The starting design is a 70-residue minibinder that finds no well-defined position on its target, a DUF934 domain-containing protein from Pseudomonadota. Every complex here is a computed model, and every binding outcome is a prediction drawn from it.

Target: MSVLIRDGRVVDNLWPLLPEEEGAAAPLPAAGRILLHLPRWLEESRNPQRAACGVWLQPHEDPELLVPDLPTLPVIALSFPVFTDGRAYSQARLLRQRHGFQGELRAVGDVLRDQLSAMARCGFDAFLLRADQSPEAALAALGGGPRPPWPRWP

Starting design: DDFIVPLLYQLKDGEDLTEEEVAEGILEINKDQIEWNRKNGYEAIIERVEPYEEDPKMFKVFLRFVPIDQ

A model of the two together, with the target as the first chain:
């Protein structure tokens, strides 16, 4: 079972990803708290229930497409298909530094405890750990990590 | 302002690479990130490569993205 870390602690606010299935796409839940793939997010631009949903970006997807929505987006998840893929770090810095995103910025996918301090310094504040990672070790890595070699984001 | 992105490189079984070869591998793996940043006004350079103390088959590779001077 994957563990979500936010604000230096384990939390249960998982916001599941709505499956990208052709045809019988699930309706958006009235209470929200679900993540949409970017194409579905864009399709729902006129649906008032979208306002309580978040967005899941693949690493090739351009976060500039979310700019009009950033003031009200509660969660953006940026995916790491493998831990050697650096694209989500750049997406995070763009969202935080260029566009001032204030919502939750969640690292998902191949997320290892050893990367959390680096992810936090790039603007991530929530981490969905890979299931084989110790939550205790991850919390320790965030609390005891070295200072970043780059400036703090706003 | 420039910024640094820290990446992890995992040696494949039987692979024995110099730090320079590890850096080249990271650049190839992340070529789309590098190109995307270039289009956004930043050039990537290798800041440094370090062995990963907790796993001898891993390296930390620090990409520095510097503003294109124009």
């Amino acid at each position: 079972m994957s563990v979500l870390i936010r604000d230096g602690r384990v939390v249960d606010n998982l916001w599941p990803l709505l499956p990208e299935e052709e045809g019988a796409a699930a309706p958006l839940p009235a209470a929200g708290r679900i993540l949409l793939h970017l194409p579905r997010w864009l399709e729902e631009s006129r649906n008032p229930q979208r306002a309580a949903c978040g967005v899941w970006l693949q690493p090739h997807e351009d976060p500039e497409l979310l700019v009009p929505d950033l003031p009200t987006l509660p969660v953006i998840a940026l995916s790491f298909p493998v831990f050697t893929d650096g694209r989500a770090y750049s997406q995070a810095r763009l969202l935080r530094q260029r566009h001032g995103f204030q919502g939750e910025l969640r690292a998902v996918g191949d997320v290892l405890r050893d990367q959390l301090s680096a992810m936090a310094r790039c603007g991530f504040d929530a981490f969905l750990l890979r299931a084989d990672q110790s939550p205790e070790a991850a919390l320790a890595a965030l609390g005891g990590g070295p200072r970043p070699p780059w400036p703090r984001w706003p | 302002d420039d910024f640094i992105v820290p990446l992890l490189y995992q040696l494949k079984d039987g692979e024995d690479l110099t730090e320079e070869e590890v850096a080249e591998g990271i650049l190839e793996i992340n070529k789309d990130q590098i190109e995307w940043n270039r289009k956004n006004g930043y050039e990537a350079i290798i800041e440094r490569v370090e062995p990963y103390e907790e796993d001898p088959k891993m390296f930390k590779v620090f990409l520095r993205f510097v503003p294109i001077d124009q």

Mutations are made in the template, the best binder so far. Residues numbered above 70 always belong to the target.

## Design 1

Problem: Binder Gln10 lies in the first strand and Asp16 in a loop, neither with a definable partner. What does Q10R+D16E do?

Solution: The modelled interaction gets stronger, and this becomes the template. Arg10 rests against target Phe83, while Glu16 makes no lasting contact. Arginine's long side chain plausibly suits the aromatic ring, though neither mutation is tested alone.

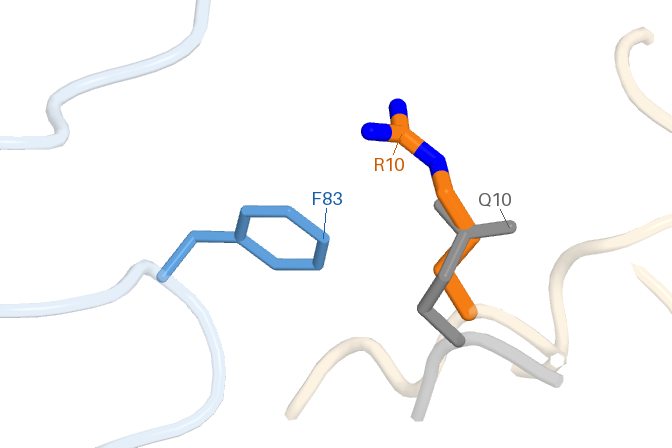
Q10R beside target Phe83, with the old side chain gray, the new one orange and target residues blue. Dashes in these pictures mark polar contacts in a single prediction; a bond that most other predictions lack is treated as absent in the text.

## Design 2

Problem: Strand residue Leu8 touches target Phe83 and Gln115. Loop residue Glu54 forms a salt bridge with Arg113 but lies near the negative Asp114. How does L8Y+E54D fare?

Solution: The modelled interaction is essentially unchanged, so the template stays. Tyr8 keeps leucine's partners and hydrogen-bonds to the Asp114 backbone. The shorter Asp54 loses the salt bridge yet remains near Asp114, so gain and loss may cancel.

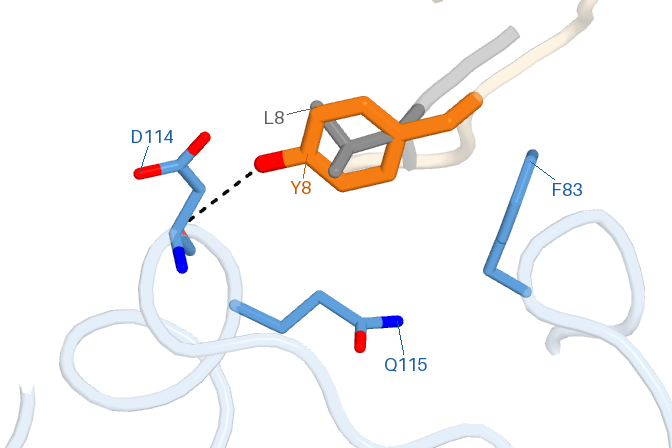
L8Y with target Phe83, Asp114 and Gln115.

## Design 3

Problem: Val5 in the strand lies against target Tyr89, and Asn37 in the first helix hydrogen-bonds to Ser90. What follows from V5A+N37F?

Solution: The modelled interaction gets far weaker, and the binder cannot be placed reliably. Alanine probably covers too little of Tyr89, while phenylalanine adds bulk that cannot replace the bond to Ser90.

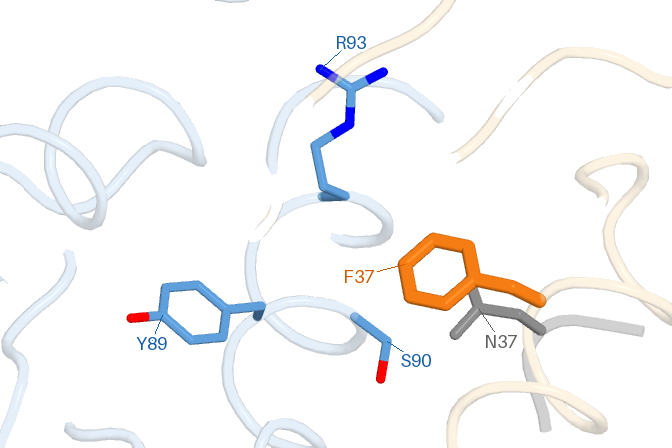
N37F with target Tyr89, Ser90 and Arg93.

## Design 4

Problem: Binder Asp1 has no steady partner, strand residues Phe3 and Pro6 meet target Arg93 and Ala118, and helix residue Asn30 hydrogen-bonds to the Thr84 and Gly86 backbone. What about D1F+F3V+P6E+N30L?

Solution: The result is a much weaker modelled interaction, with no dependable placement. Leucine cannot make Asn30's bonds, valine shrinks position 3, and glutamate brings charge to a nonpolar contact. Any of these could contribute.

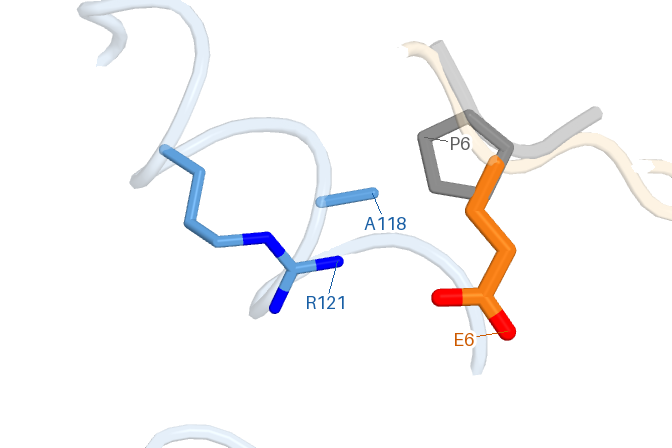
P6E laid onto the template's pose, near target Ala118 and Arg121.

## Design 5

Problem: Strand residue Ile4 grazes target Cys122, Leu8 meets Phe83 and Gln115, and Asn30 bonds to the target backbone. Loop residue Tyr52 leans on Asp114 and hydrogen-bonds to it. Where does I4M+L8Y+N30H+Y52H lead?

Solution: The modelled interaction weakens, and the binder's position becomes uncertain. Tyr8 is tolerated in design 2, so suspicion falls mainly on the histidines, which may lack the geometry for the original hydrogen bonds.

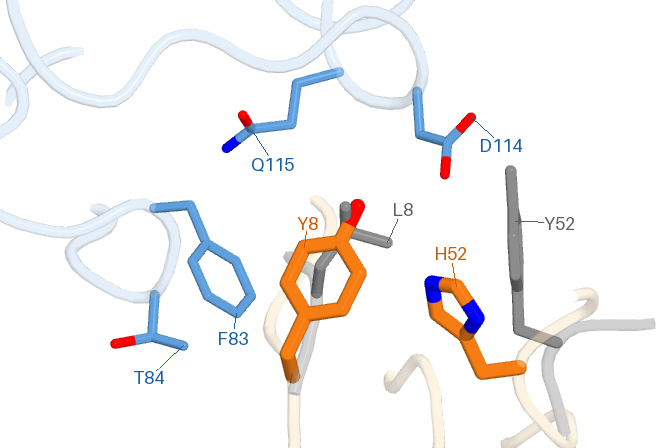
L8Y+Y52H with target Phe83, Thr84, Asp114 and Gln115.

## Design 6

Problem: Binder Phe3 touches target Arg93, Leu8 touches Phe83 and Gln115, helix residue Asn40 hydrogen-bonds to Arg98, and Tyr52 to Asp114. What happens with F3K+L8I+N40T+Y52E?

Solution: A far weaker modelled interaction results, without a settled arrangement. Repulsion is a reasonable suspect, since Lys3 would face positive Arg93 and Glu52 negative Asp114, but the four mutations cannot be separated.

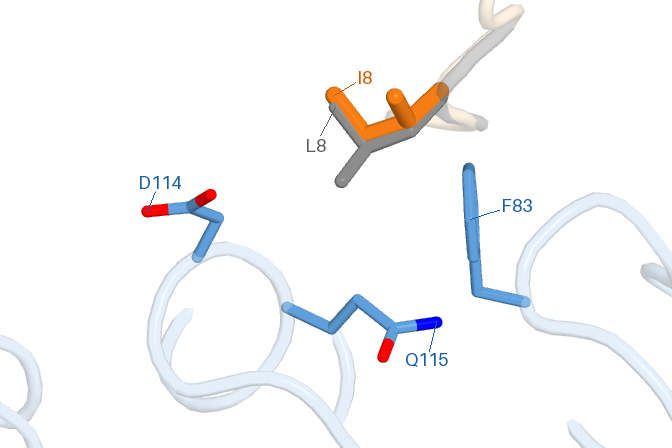
L8I laid onto the template's pose, with target Phe83, Asp114 and Gln115.

## Design 7

Problem: Helix residue Gln33 lies over target Gly86 and Arg87, hydrogen-bonding to the Gly86 backbone and to Ser90. Asp1 holds no contact. What does D1G+Q33A bring?

Solution: The modelled interaction weakens sharply, and no clear pose survives. Alanine has neither glutamine's reach nor its amide, which makes Q33A the likelier cause.

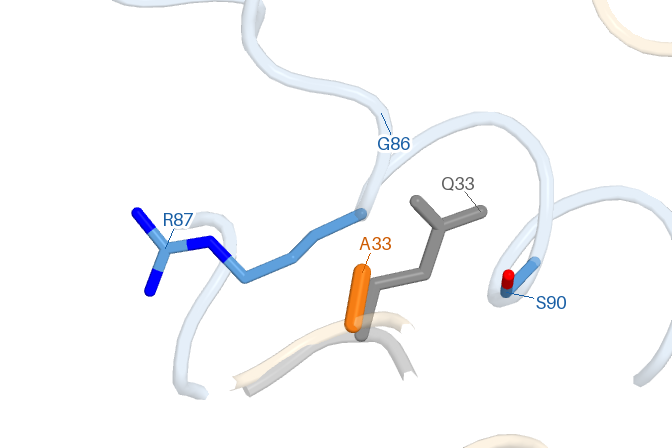
Q33A with target Gly86, Arg87 and Ser90.

## Design 8

Problem: Binder Val5 touches target Tyr89, while helix residue Glu19 has no regular partner. How does V5L+E19K compare?

Solution: It strengthens the modelled interaction, and both mutations enter the template. Leu5 still meets Tyr89, and Lys19 makes no steady contact. Elsewhere, Phe3 reaches target Cys122 and the Leu8 backbone hydrogen-bonds to Thr84. The larger leucine may seat the strand better, although the charge reversal could also matter.

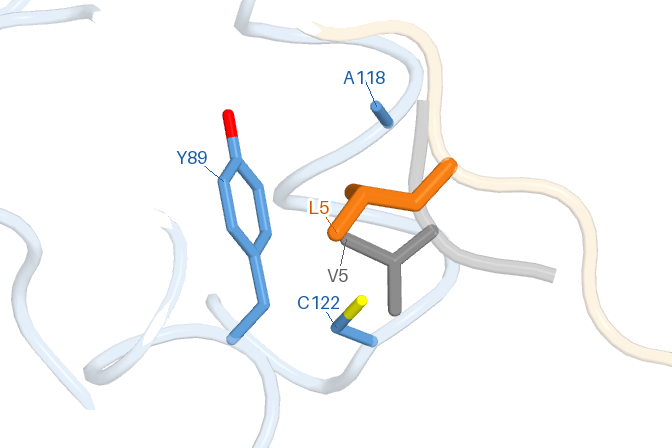
V5L with target Tyr89, Ala118 and Cys122.

## Design 9

Problem: Binder Asn37 hydrogen-bonds to target Ser90, and Tyr52 to Asp114. What is the effect of N37H+Y52R?

Solution: The modelled interaction gets weaker. His37 keeps the Ser90 bond and adds packing, while Arg52 forms a salt bridge with Asp114 but approaches positive Arg113. The Glu54 bridge to Arg113 disappears, as do the strand contacts gained in design 8, though Leu8 now touches Asp114. With opposite charges adjacent on the target, arginine may cost more than it gains.

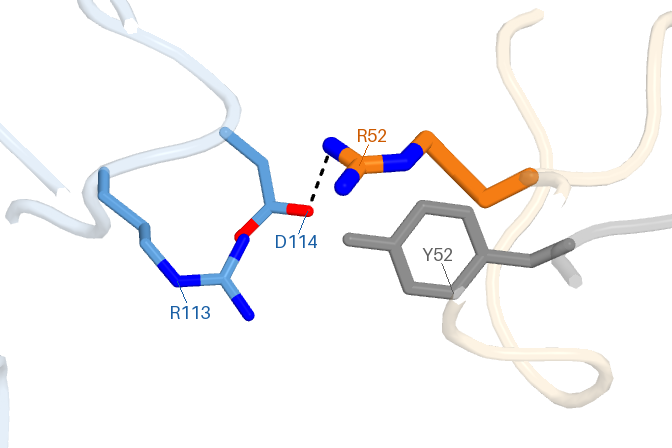
Y52R with target Arg113 and Asp114.

## Design 10

Problem: Binder Phe3 touches target Arg93 and Cys122, Arg10 touches Phe83, Gln33 bonds to Gly86 and Ser90, and Asn37 to Ser90. What comes of F3L+R10N+Q33K+N37Q?

Solution: The modelled interaction is much weaker, leaving the binder's position unresolved. Lysine cannot accept a hydrogen bond as glutamine can, and the smaller residues at 3 and 10 probably give up packing.

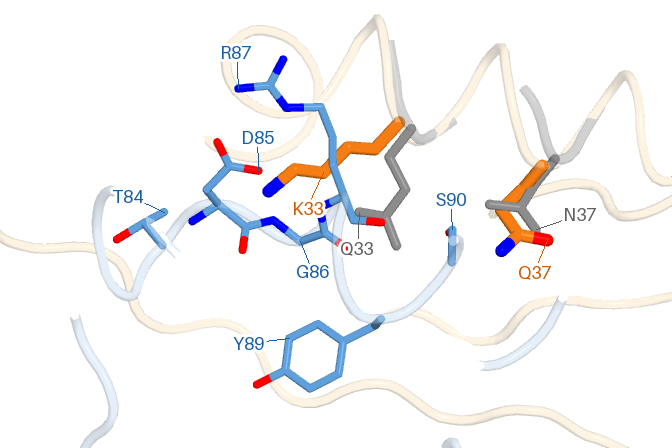
Q33K+N37Q laid onto the template's pose, near target Gly86, Arg87, Tyr89 and Ser90.

## Design 11

Problem: Binder Asn37 bonds to target Ser90, and Glu54 pairs with Arg113 beside Asp114. Which way does N37H+E54Y go?

Solution: It goes toward a weaker modelled interaction. His37 again bonds to Ser90 and presses against it. Tyr54 lies against Arg113 without a salt bridge, and Phe3 leaves Cys122. These losses may outweigh the relief of repulsion from Asp114 in this arrangement.

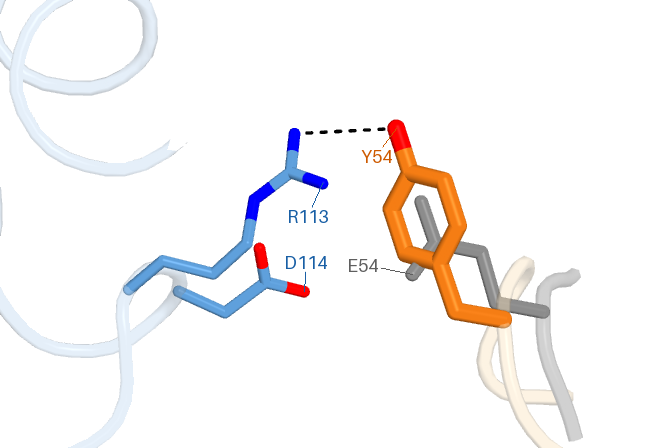
E54Y with target Arg113 and Asp114.

## Design 12

Problem: Arg48, in the binder's second strand, has no stable target contact, and Tyr52 bonds to target Asp114. What does R48S+Y52R do?

Solution: It makes the modelled interaction far weaker. Ser48 finds no partner, and Arg52 pairs with Asp114 near Arg113, with the same surrounding gains and losses as in design 9. The repetition casts suspicion on Arg52, but the contacts do not explain the larger drop.

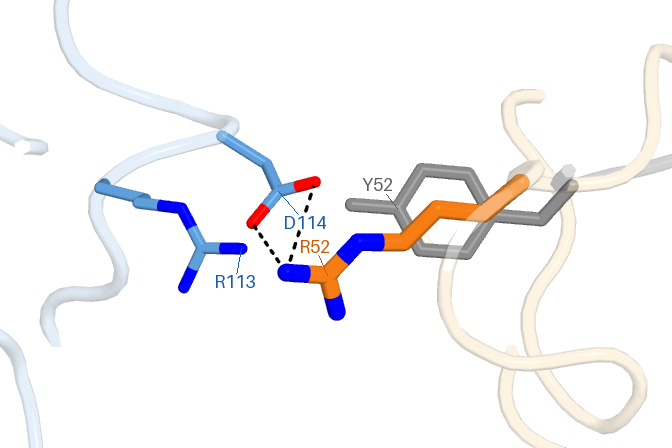
Y52R beside target Arg113 and Asp114.

## Design 13

Problem: Binder Phe3 meets target Arg93 and Cys122, Leu5 meets Tyr89, Pro6 meets Ala118, and Asn30 bonds to the Thr84 and Gly86 backbone. How does F3Y+L5F+P6E+N30R fare?

Solution: The modelled interaction weakens greatly, and no trustworthy pose emerges. Every replacement is larger, so crowding is plausible. As in design 4, Pro6 and Asn30 change together, which hides their separate roles.

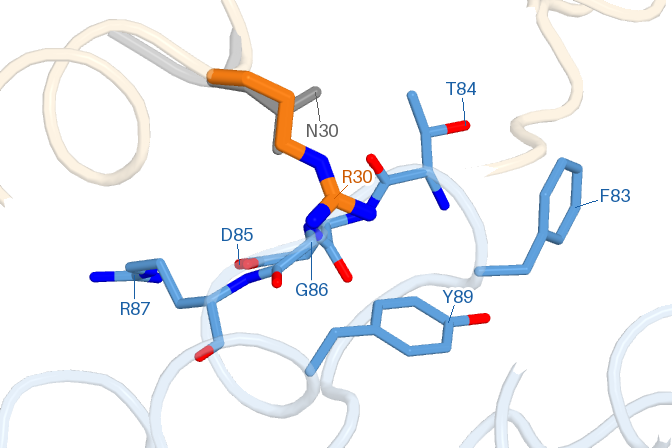
N30R laid onto the template's pose, near target Thr84, Asp85, Gly86 and Arg87.

## Design 14

Problem: Binder Leu8 touches target Phe83 and bonds through its backbone to Thr84, while Glu54 pairs with Arg113. What about L8F+E54Y?

Solution: A weaker modelled interaction follows. Phe8 spreads across Phe83, Asp114 and Gln115 but loses the backbone bond, Tyr54 has no lasting partner, and Phe3 leaves Cys122. The broader packing apparently fails to compensate.

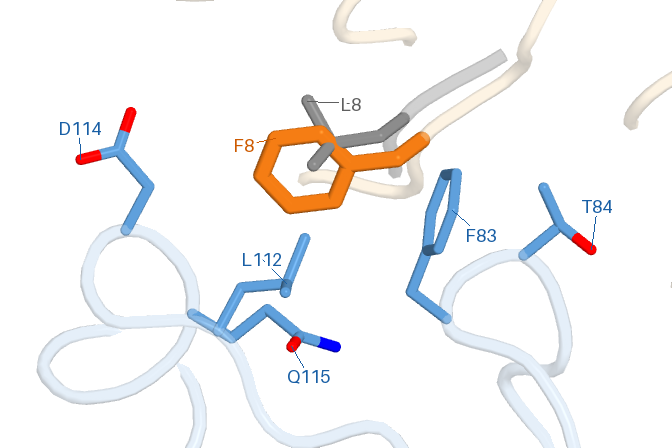
L8F with target Phe83, Thr84, Leu112, Asp114 and Gln115.

## Design 15

Problem: Binder Leu5 rests on target Tyr89, Leu8 and Arg10 share Phe83, and helix residue Lys31 has no steady partner. What results from L5P+L8F+R10Q+K31Q?

Solution: The modelled interaction becomes far weaker, with no clear placement. Proline lacks a backbone amide hydrogen and may distort the strand at position 5. Restoring Gln10 may also sacrifice contact with Phe83.

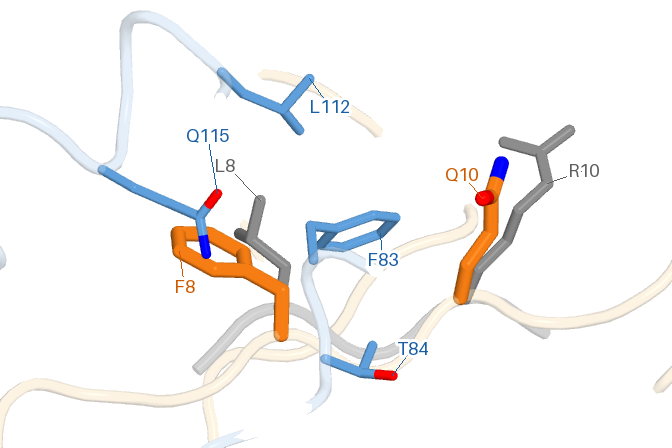
L8F+R10Q with target Phe83, Thr84, Leu112 and Gln115.

## Design 16

Problem: Binder Leu8 contacts target Phe83 and Thr84, and helix residue Ile26 just brushes Thr84. Where does L8R+I26F lead?

Solution: It leads to a much weaker modelled interaction and an undetermined pose. Arg8 would bring charge to a largely nonpolar contact near target Arg113, and Phe26 might crowd Thr84. Either could be responsible.

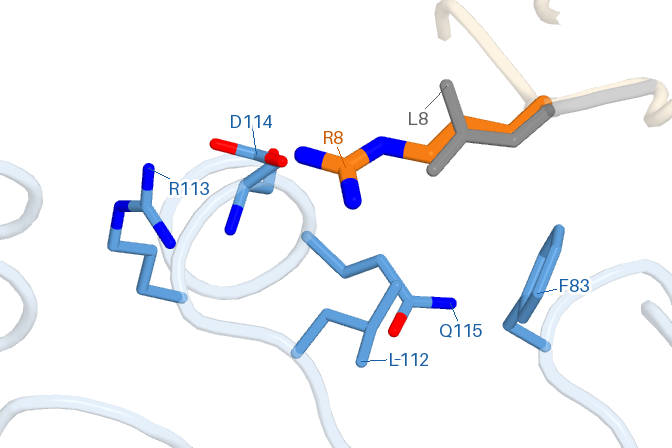
L8R laid onto the template's pose, near target Phe83, Leu112, Arg113 and Asp114.

## Design 17

Problem: Strand residue Leu7 touches target Tyr89, Asn37 bonds to Ser90, Asn40 bonds to Arg98, and Glu54 pairs with Arg113. What happens with L7N+N37H+N40D+E54Y?

Solution: The modelled interaction gets far stronger, and all four mutations are kept. Asn7 nestles against Thr84 and hydrogen-bonds to its backbone, Asp40 forms a salt bridge with Arg98, His37 bonds and packs with Ser90, and Tyr54 has no steady contact.

The binder also shifts, bringing Leu5 against Ser90 and Pro6 against Tyr89 and Cys122. Phe3 leaves Cys122, Trp36 leaves Ser90, and Leu8 loses its Thr84 bond. Since N37H+E54Y alone weakens the modelled interaction, the difference lies with L7N+N40D. Their new polar contacts are the likely reason, though their individual shares are unknown.

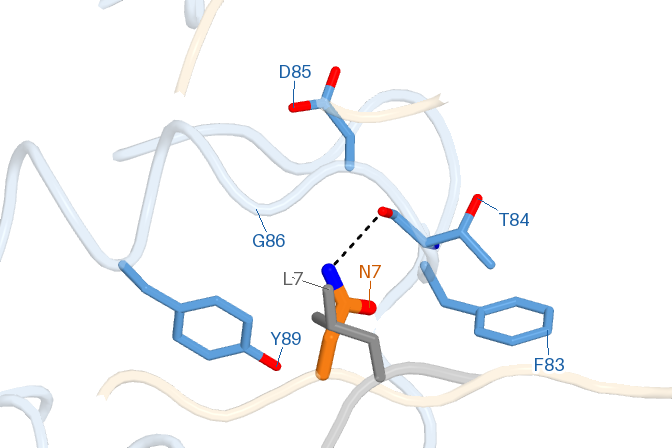
L7N with target Phe83, Thr84, Asp85, Gly86 and Tyr89.

## What the target favors

Design 17 is the best overall, with a confidently predicted interface and a far stronger modelled interaction than the start. It carries V5L+L7N+Q10R+D16E+E19K+N37H+N40D+E54Y.

Final design: DDFILPNLYRLKDGEELTKEEVAEGILEINKDQIEWHRKDGYEAIIERVEPYEYDPKMFKVFLRFVPIDQ

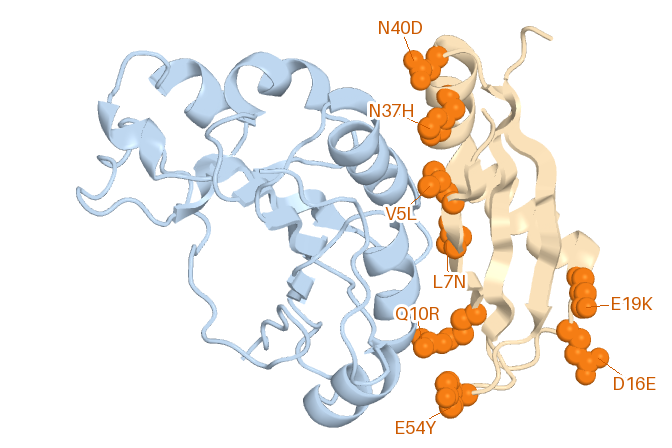
The final complex, with the target pale blue, the binder pale orange and side chains that differ from the start as orange spheres.

Along the binder's first strand, the predictions favor side chains that supply packing surface: Phe3 against target Arg93, Leu5 against Tyr89 and Ser90, Pro6 among Tyr89, Ala118 and Cys122, and Leu8 and the long Arg10 against Phe83. From the helix, Ile29 and Trp36 cover target Thr84 and Leu94.

Facing the target backbone at Thr84 and Gly86, they favor the amides of Asn7, Asn30 and Gln33. Target Ser90 takes hydrogen bonds with Gln33 and His37, Arg98 pairs with an acid at binder position 40, and Asp114 suits the neutral donor Tyr52. The salt bridge from position 54 is dispensable in the final pose.

The predictions discourage designs that remove the amides at 30 or 33, shrink positions 3 or 5, or place charge at 3, 6, 8 or 52. Each of those changes comes alongside other mutations, so these cautions are inferences from combinations.